# Mutating a minibinder against a DUF3795 domain

The target is a DUF3795 domain-containing protein from Eubacteriales.

Target sequence: MIKETGYCGNHCEYCFFTDCDGCRSKNPSCSYSNLFDDKKCPNVVCCKNKNINGCWLCDKLSTCDTGFFSSGENDAKAYALYIKKYGIEQYTKRILQLMKKGYDYPKGFKEINAVDKVLGIFECEG

Starting binder: QKAEKLYNEIAKKLKRAFKKYKIPPKRSKKLLKRFRRFFKRLVRKNNPTALAILREFFSFSDFELIAFIAKIIKQ

Folding the sequences together gives this model.
């Protein structure tokens, strides 16, 4: 079964963090969570505390610096913003289209390290 | 001596990456201790795979370092 998009907006099927089933699987796991004493991803904890199904549903997304959003220019925030505007189905389709055009999801977008530039590529690259 | 200098340079990069990704300071200290043990084993192994990993550390971005640490401390 293809892995789902995590609470943070990263698509777990293609995630740079490997060796996990993703935070939405039946036995949730995320390699990023291993970096914390409680073995829990801050983005997942925050979403569950707010009873929302993803960071793209949070009214504070644009200024959030939790977990994967800690740099403010992290590619994950661009993904969450795209999902908020266009939905998960379109986001998933867009990942595949961009990879066919030669983009390296997610590493190439992490190397750009600019939320507006990554979002612009997702919206406008033909 | 050369290995110690190399470790110090990589550890400095790791500390910056941990701060960027909001890893708590106490946890960061534990992770650095785990990394030092891994690094020592890697230097002692001195095989082609270990040498490739040692060469890669200097080219890693903050994200690559964080993902690598998450992989090696998985338990």
């Amino acid at each position: 079964m293809i892995k789902e998009t995590g609470y943070c907006g990263n698509h777990c099927e293609y995630c740079f963090f490997t060796d996990c089933d993703g935070c939405r699987s039946k036995n949730p796991s995320c390699s990023y969570s291993n970096l914390f004493d409680d073995k829990k991803c801050p983005n997942v904890v925050c979403c569950k505390n707010k009873n929302i199904n993803g960071c793209w549903l949070c009214d504070k997304l644009s200024t959030c610096d939790t977990g994967f959003f800690s740099s403010g220019e992290n590619d994950a925030k661009a993904y969450a913003l795209y999902i908020k505007k266009y939905g998960i189905e379109q986001y998933t389709k867009r990942i595949l289209q961009l990879m066919k055009k030669g983009y390296d999801y997610p590493k190439g977008f992490k190397e750009i390290n600019a939320v507006d530039k990554v979002l612009g590529i997702f919206e406008c690259e033909g | 001596q050369k290995a110690e200098k190399l470790y110090n340079e990589i550890a400095k990069k790791l500390k910056r990456a941990f701060k960027k990704y909001k890893i708590p300071p106490k946890r960061s200290k534990k992770l650095l201790k785990r990394f030092r043990r891994f690094f020592k084993r890697l230097v002692r192994k001195n095989n082609p795979t270990a040498l490739a990993i040692l060469r890669e550390f200097f080219s890693f971005s903050d994200f690559e370092l964080i993902a690598f640490i998450a992989k090696i401390i998985k338990q």

Every structure and outcome here comes from computation, and no affinity has been measured.

## Y21H, L31T and A67E

The complex with the Y21H, L31T, A67E mutant is predicted to be less tight than with the template, our best design so far, which for now is the starting binder. The mutations shrink an aromatic side chain in the binder's helix 1, make helix 2 more polar and add a charge to helix 4. Neither design docks reliably, so contacts cannot explain the loss.

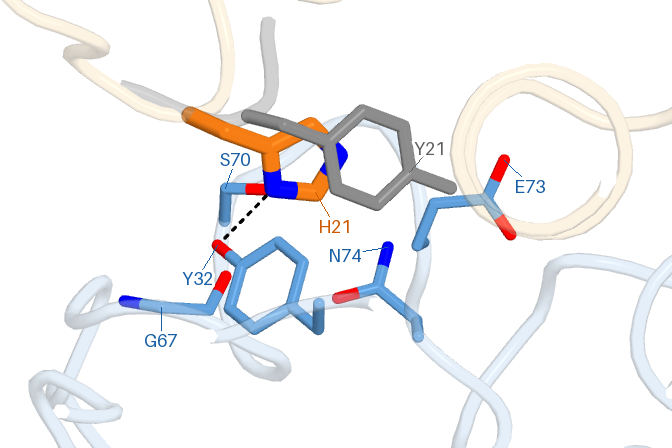
Y21H with target Y32, G67, S70 and E73, showing the old side chain in gray, the new one in orange and target residues in blue. Dashes in these pictures mark polar contacts in a single prediction; some don't hold up in repeat predictions, and the text doesn't count them.

## R27K

One would expect the R27K mutant to bind more weakly than the template. Lysine keeps the positive charge in helix 2 but offers fewer hydrogen bond donors than arginine. With both complexes uncertain, we cannot tell whether that is the cause.

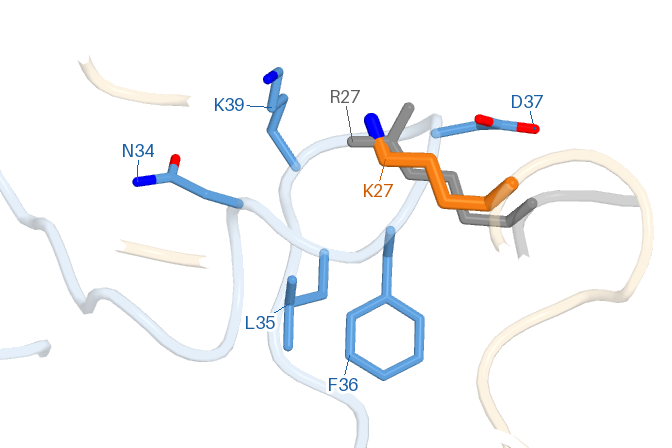
R27K with target N34, L35, F36, D37 and K39.

## E64L

For E64L, predicted affinity is lower than the template's. A negative charge in helix 4 gives way to a hydrophobic side chain, but neither version has a dependable placement from which to read a reason.

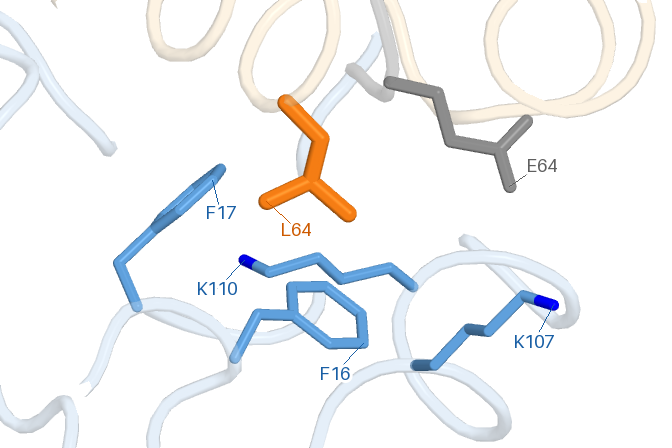
E64L with target F16, F17, K107 and K110.

## K20S

Following K20S, the binder is expected to hold the target about as tightly as the template does. Trading this long, charged side chain in helix 1 for a short, polar one leaves the docking unresolved. The template keeps its lysine.

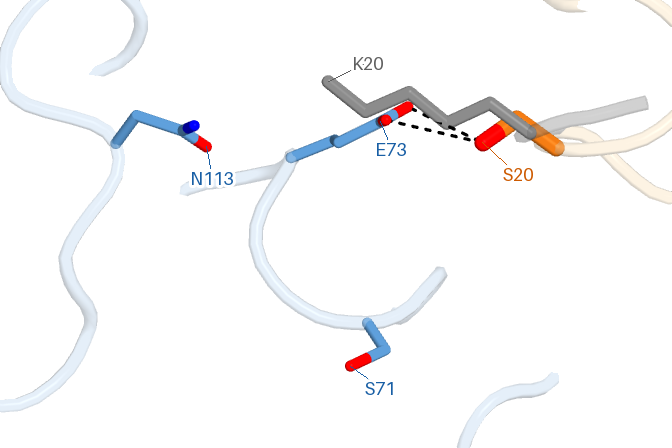
K20S with target S71, E73 and N113.

## R27F

The modelled R27F complex is weaker than the template's. Phenylalanine removes both the charge and the side-chain hydrogen bonding at this helix 2 position, though there is still no trustworthy interface to inspect.

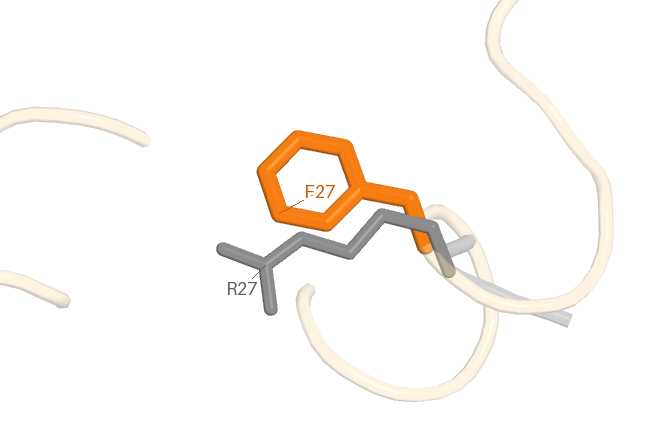
R27F with the old binder overlaid on the new pose, and no target residue near enough to draw.

## I23L

We would expect I23L to loosen binding relative to the template. The residue, in the loop after helix 1, stays hydrophobic and only moves its branch point. Both placements are too uncertain to show why that matters.

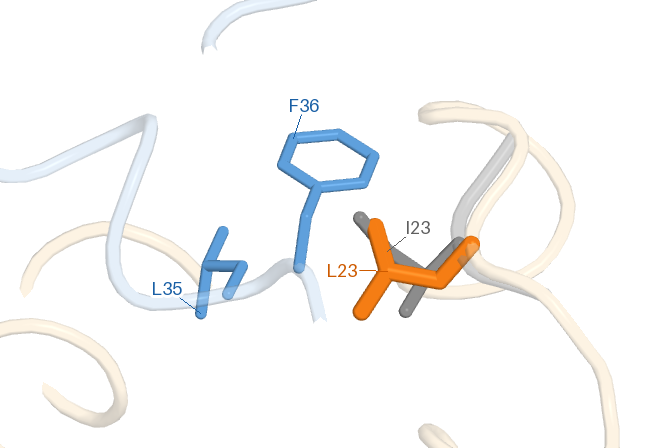
I23L with target L35 and F36.

## P24S

The P24S mutant has a computed affinity similar to the template's. Serine should make the same loop more flexible, but the binder still finds no convincing place on the target. Proline stays.

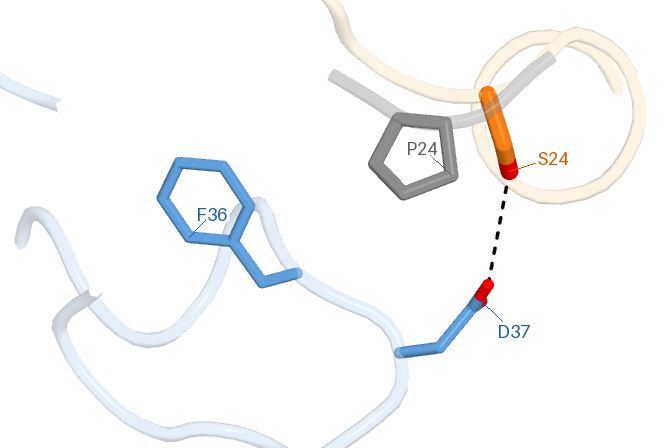
P24S with target F36 and D37.

## R27H

With R27H, the binder is predicted to grip less tightly than the template. Histidine is shorter than arginine and mostly uncharged. Lysine, phenylalanine and histidine have now all fallen short here, suggesting a preference for arginine itself, although no reliable contacts yet support the idea.

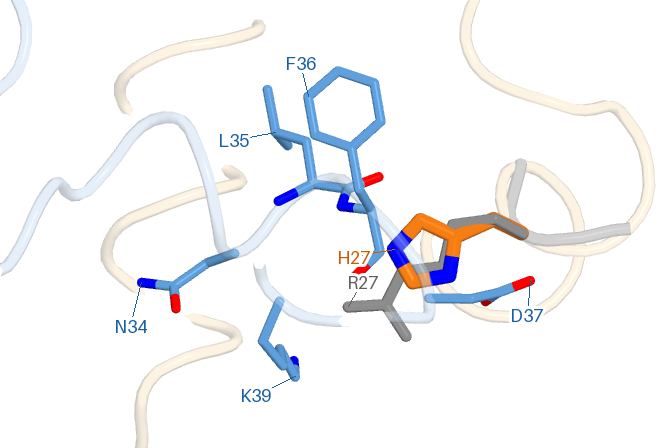
R27H with target N34, L35, F36, D37 and K39.

## F63T

The F63T complex is predicted to be tighter than the template's. The phenylalanine version had no settled position, whereas this mutant docks in a defined way. T63, in helix 4, rests against target F16 and K110 and hydrogen bonds to target E73.

That patch mixes an aromatic ring with charged groups. Threonine plausibly suits it by offering both a methyl group and a hydroxyl, where phenylalanine is bulkier and cannot make the same bond. F63T joins the template.

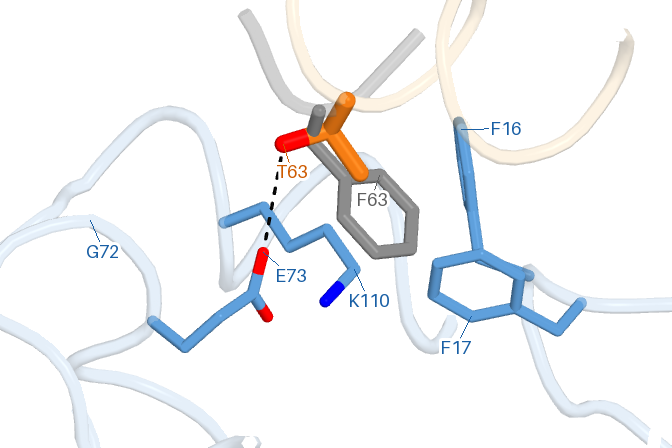
F63T with target F16, F17, E73 and K110.

## Q75M

One would expect Q75M to bind more weakly than the new template. The glutamine at the binder's C-terminus only grazes target K39, yet with methionine the whole complex becomes uncertain. So faint a contact does not explain the result.

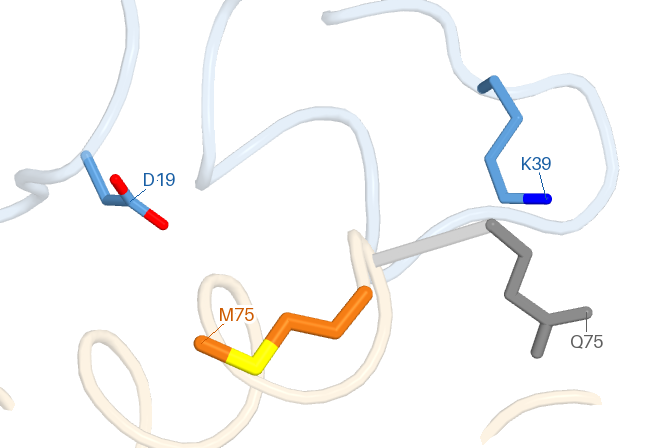
Q75M overlaid on the earlier design's pose, with target D19 and K39.

## I73T

Predicted affinity for the I73T mutant is lower than for the template. The isoleucine, near the end of helix 4, lies against target N34 and L35. Threonine makes no lasting contact, and the binder docks differently. The larger nonpolar side chain probably helps hold this end of the helix in place.

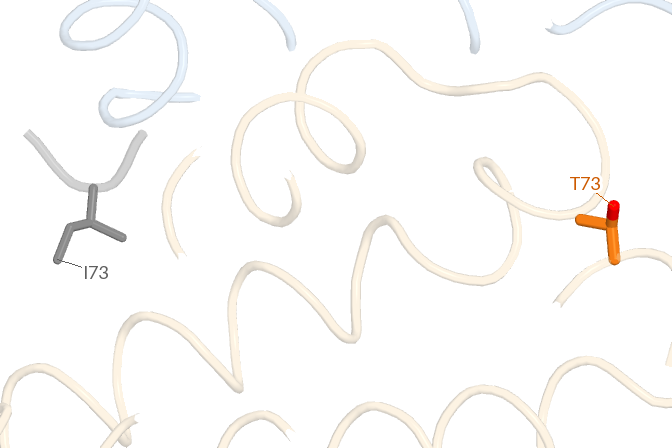
I73T with the old binder overlaid on the new pose, and no target residue near enough to draw.

## I23V, E64V and A70V

Following I23V, E64V and A70V, the binder is predicted to bind far less tightly than the template. All three original residues are at the interface. I23 leans on target L35 and F36, while E64 touches target F16 and forms a salt bridge with target K107. A70 nestles against target F17 and L35, its backbone hydrogen bonding to target N34.

The mutant has no reliable docking. Valine might be too short at 23, cannot form the salt bridge at 64 and may crowd the site at 70, but these effects cannot be separated.

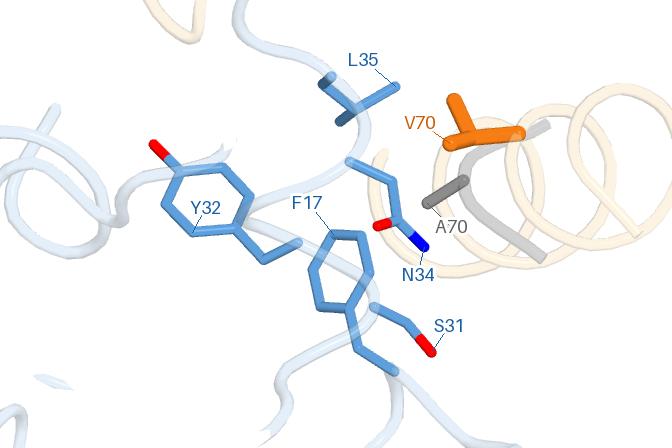
A70V overlaid on the earlier design's pose, with target F17, S31, Y32, N34 and L35.

## Y21H, N47P and F60A

The complex with the Y21H, N47P, F60A mutant is modelled as tighter than the template's. Y21 sat against target F17, Y32 and E73, with a hydrogen bond to E73. H21 instead lies against target Y32 and S70 and hydrogen bonds to Y32 and the backbone of target G67. Binder I69 also gains contact with target L35.

Histidine's compact ring, with two nitrogens, may suit this polar site. Position 47 in helix 3 and position 60 in a loop make no consistent target contact before or after, but could still affect the binder's shape. Y21H was also part of a losing combination on the starting binder, so it cannot take sole credit. All three mutations enter the template.

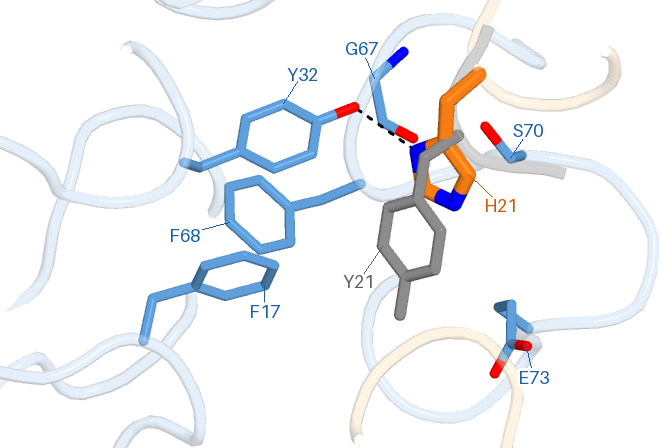
Y21H with target F17, Y32, G67, S70 and E73.

## P24S, A67G and A70G

We would expect the P24S, A67G, A70G mutant to bind much more weakly than the template. In helix 4, A67 met target F16 and F17, while G67 only brushes target F17 and S31. A70 fitted against target F17, S31 and L35, while G70 keeps just the backbone hydrogen bond to target N34. In the loop, S24 gains a hydrogen bond to target D37, which proline hardly reached.

Nearby contacts shift too: binder T63 trades target F16 for closer contact with E73, and binder I66 trades target F17 for Y32. Glycine removes the methyl groups and tends to destabilize helices, a likely reason for the loss, though none of these mutations is isolated here.

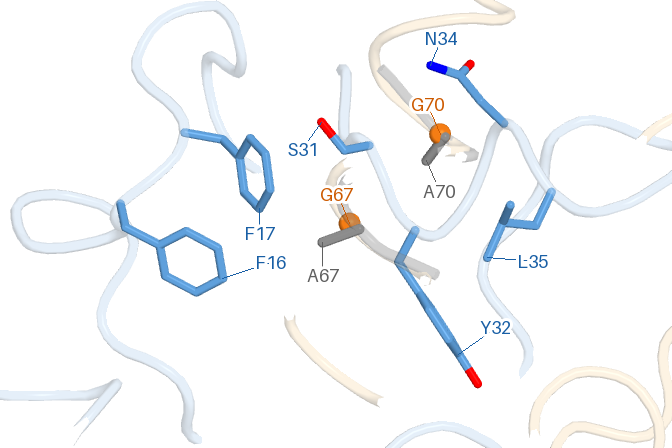
A70G and A67G with target F16, F17, S31, Y32, N34 and L35.

## R27Q, T49N and A67G

For R27Q, T49N and A67G together, computed affinity is far below the template's. R27 hydrogen bonds to the backbone of target N34 and L35, lies along target L35, F36 and D37, and forms a salt bridge with D37, despite the like charge of target K39 nearby. A67 touches target F16 and F17, while T49 in helix 3 has no regular partner on the target.

The mutant no longer docks dependably. Glutamine lacks arginine's reach and charge, which fits the earlier losses at 27, but A67G appears in both this large drop and the previous one and may share the blame.

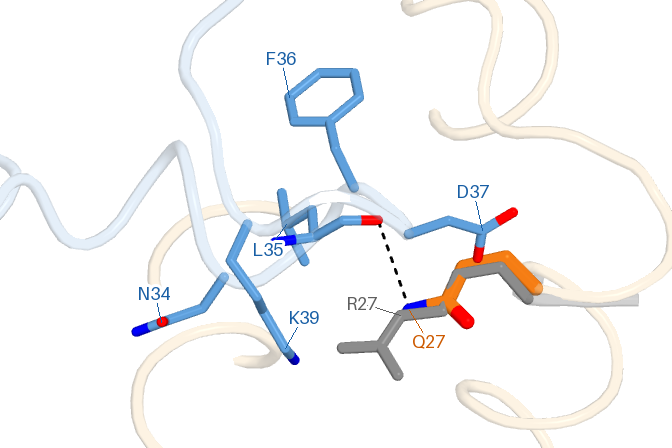
R27Q with target N34, L35, F36, D37 and K39.

## L31N

After L31N, the binder is expected to hold on less tightly than the template. The leucine in helix 2 makes a hydrophobic contact with target L35. Asparagine instead hydrogen bonds to that residue's backbone, and binder R27 loses its bonds to the backbone of target N34 and L35. The new bond apparently does not repay what is lost.

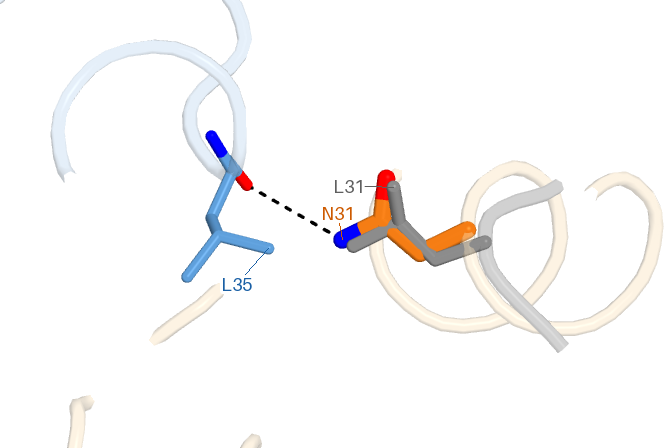
L31N with target L35.

## I66L

The I66L complex is predicted to be tighter than the template's. Both side chains sit against target F17 and L35 from helix 4. Binder T63 stops resting against target K110 and binder A70 loses its backbone bond to target N34, so the contacts do not account for the gain. Leucine may fit the hydrophobic surface better, and it generally favors helices more than isoleucine does. I66L is carried forward.

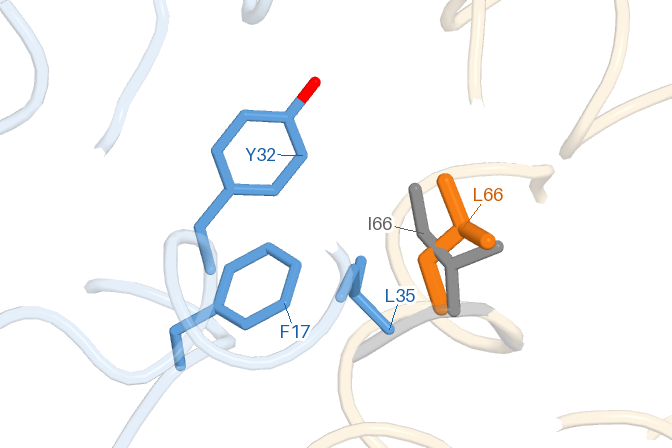
I66L with target F17, Y32 and L35.

## What this target wants from a binder

The best design carries Y21H, N47P, F60A, F63T and I66L. It is predicted to bind far better than the starting binder, with a confidently modelled interface.

Final binder: QKAEKLYNEIAKKLKRAFKKHKIPPKRSKKLLKRFRRFFKRLVRKNPPTALAILREFFSASDTELLAFIAKIIKQ

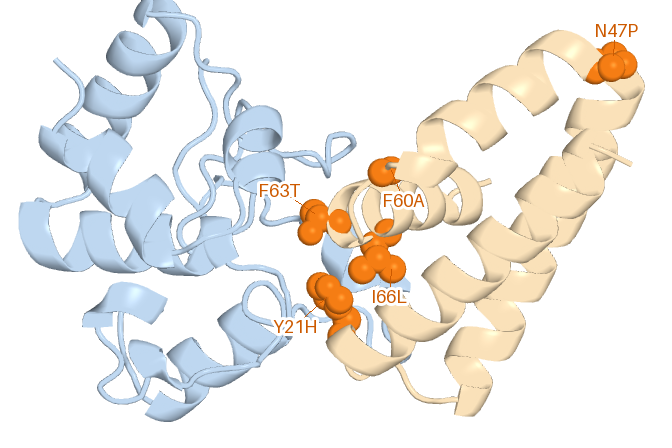
The final complex, with the target in pale blue, the binder in pale orange and side chains changed from the start as orange spheres.

The predictions favor a hydrophobic core over target F16, F17 and L35. Binder helix 4 supplies most of it through L66, A67, I69 and A70, with I73 resting on target N34. Binder I23 and L31 also cover target L35. Aliphatic side chains suit these positions, with leucine preferred to isoleucine at 66. Alanine looks right-sized at 67 and 70, although its replacements were tested only in combinations.

Around the core, the models favor specific polar partners. A small hydroxyl-bearing residue at 63 hydrogen bonds to target E73 and K110, and histidine at 21 bonds to target Y32, G67, S70 and E73. Arginine at 27 reaches target D37 and the backbone of N34 and L35. Binder E64 pairs with target K107, and binder K22, never mutated, pairs with target D65.

The predictions argue against phenylalanine at 63, polar residues at 31 or 73, hydrophobic replacements for E64, and giving up R27 or I23. They also discourage paired glycines at 67 and 70, and methionine at 75. A new hydrogen bond is no guarantee of progress: both mutants that gained one while giving up hydrophobic contact in the core are predicted to bind more weakly.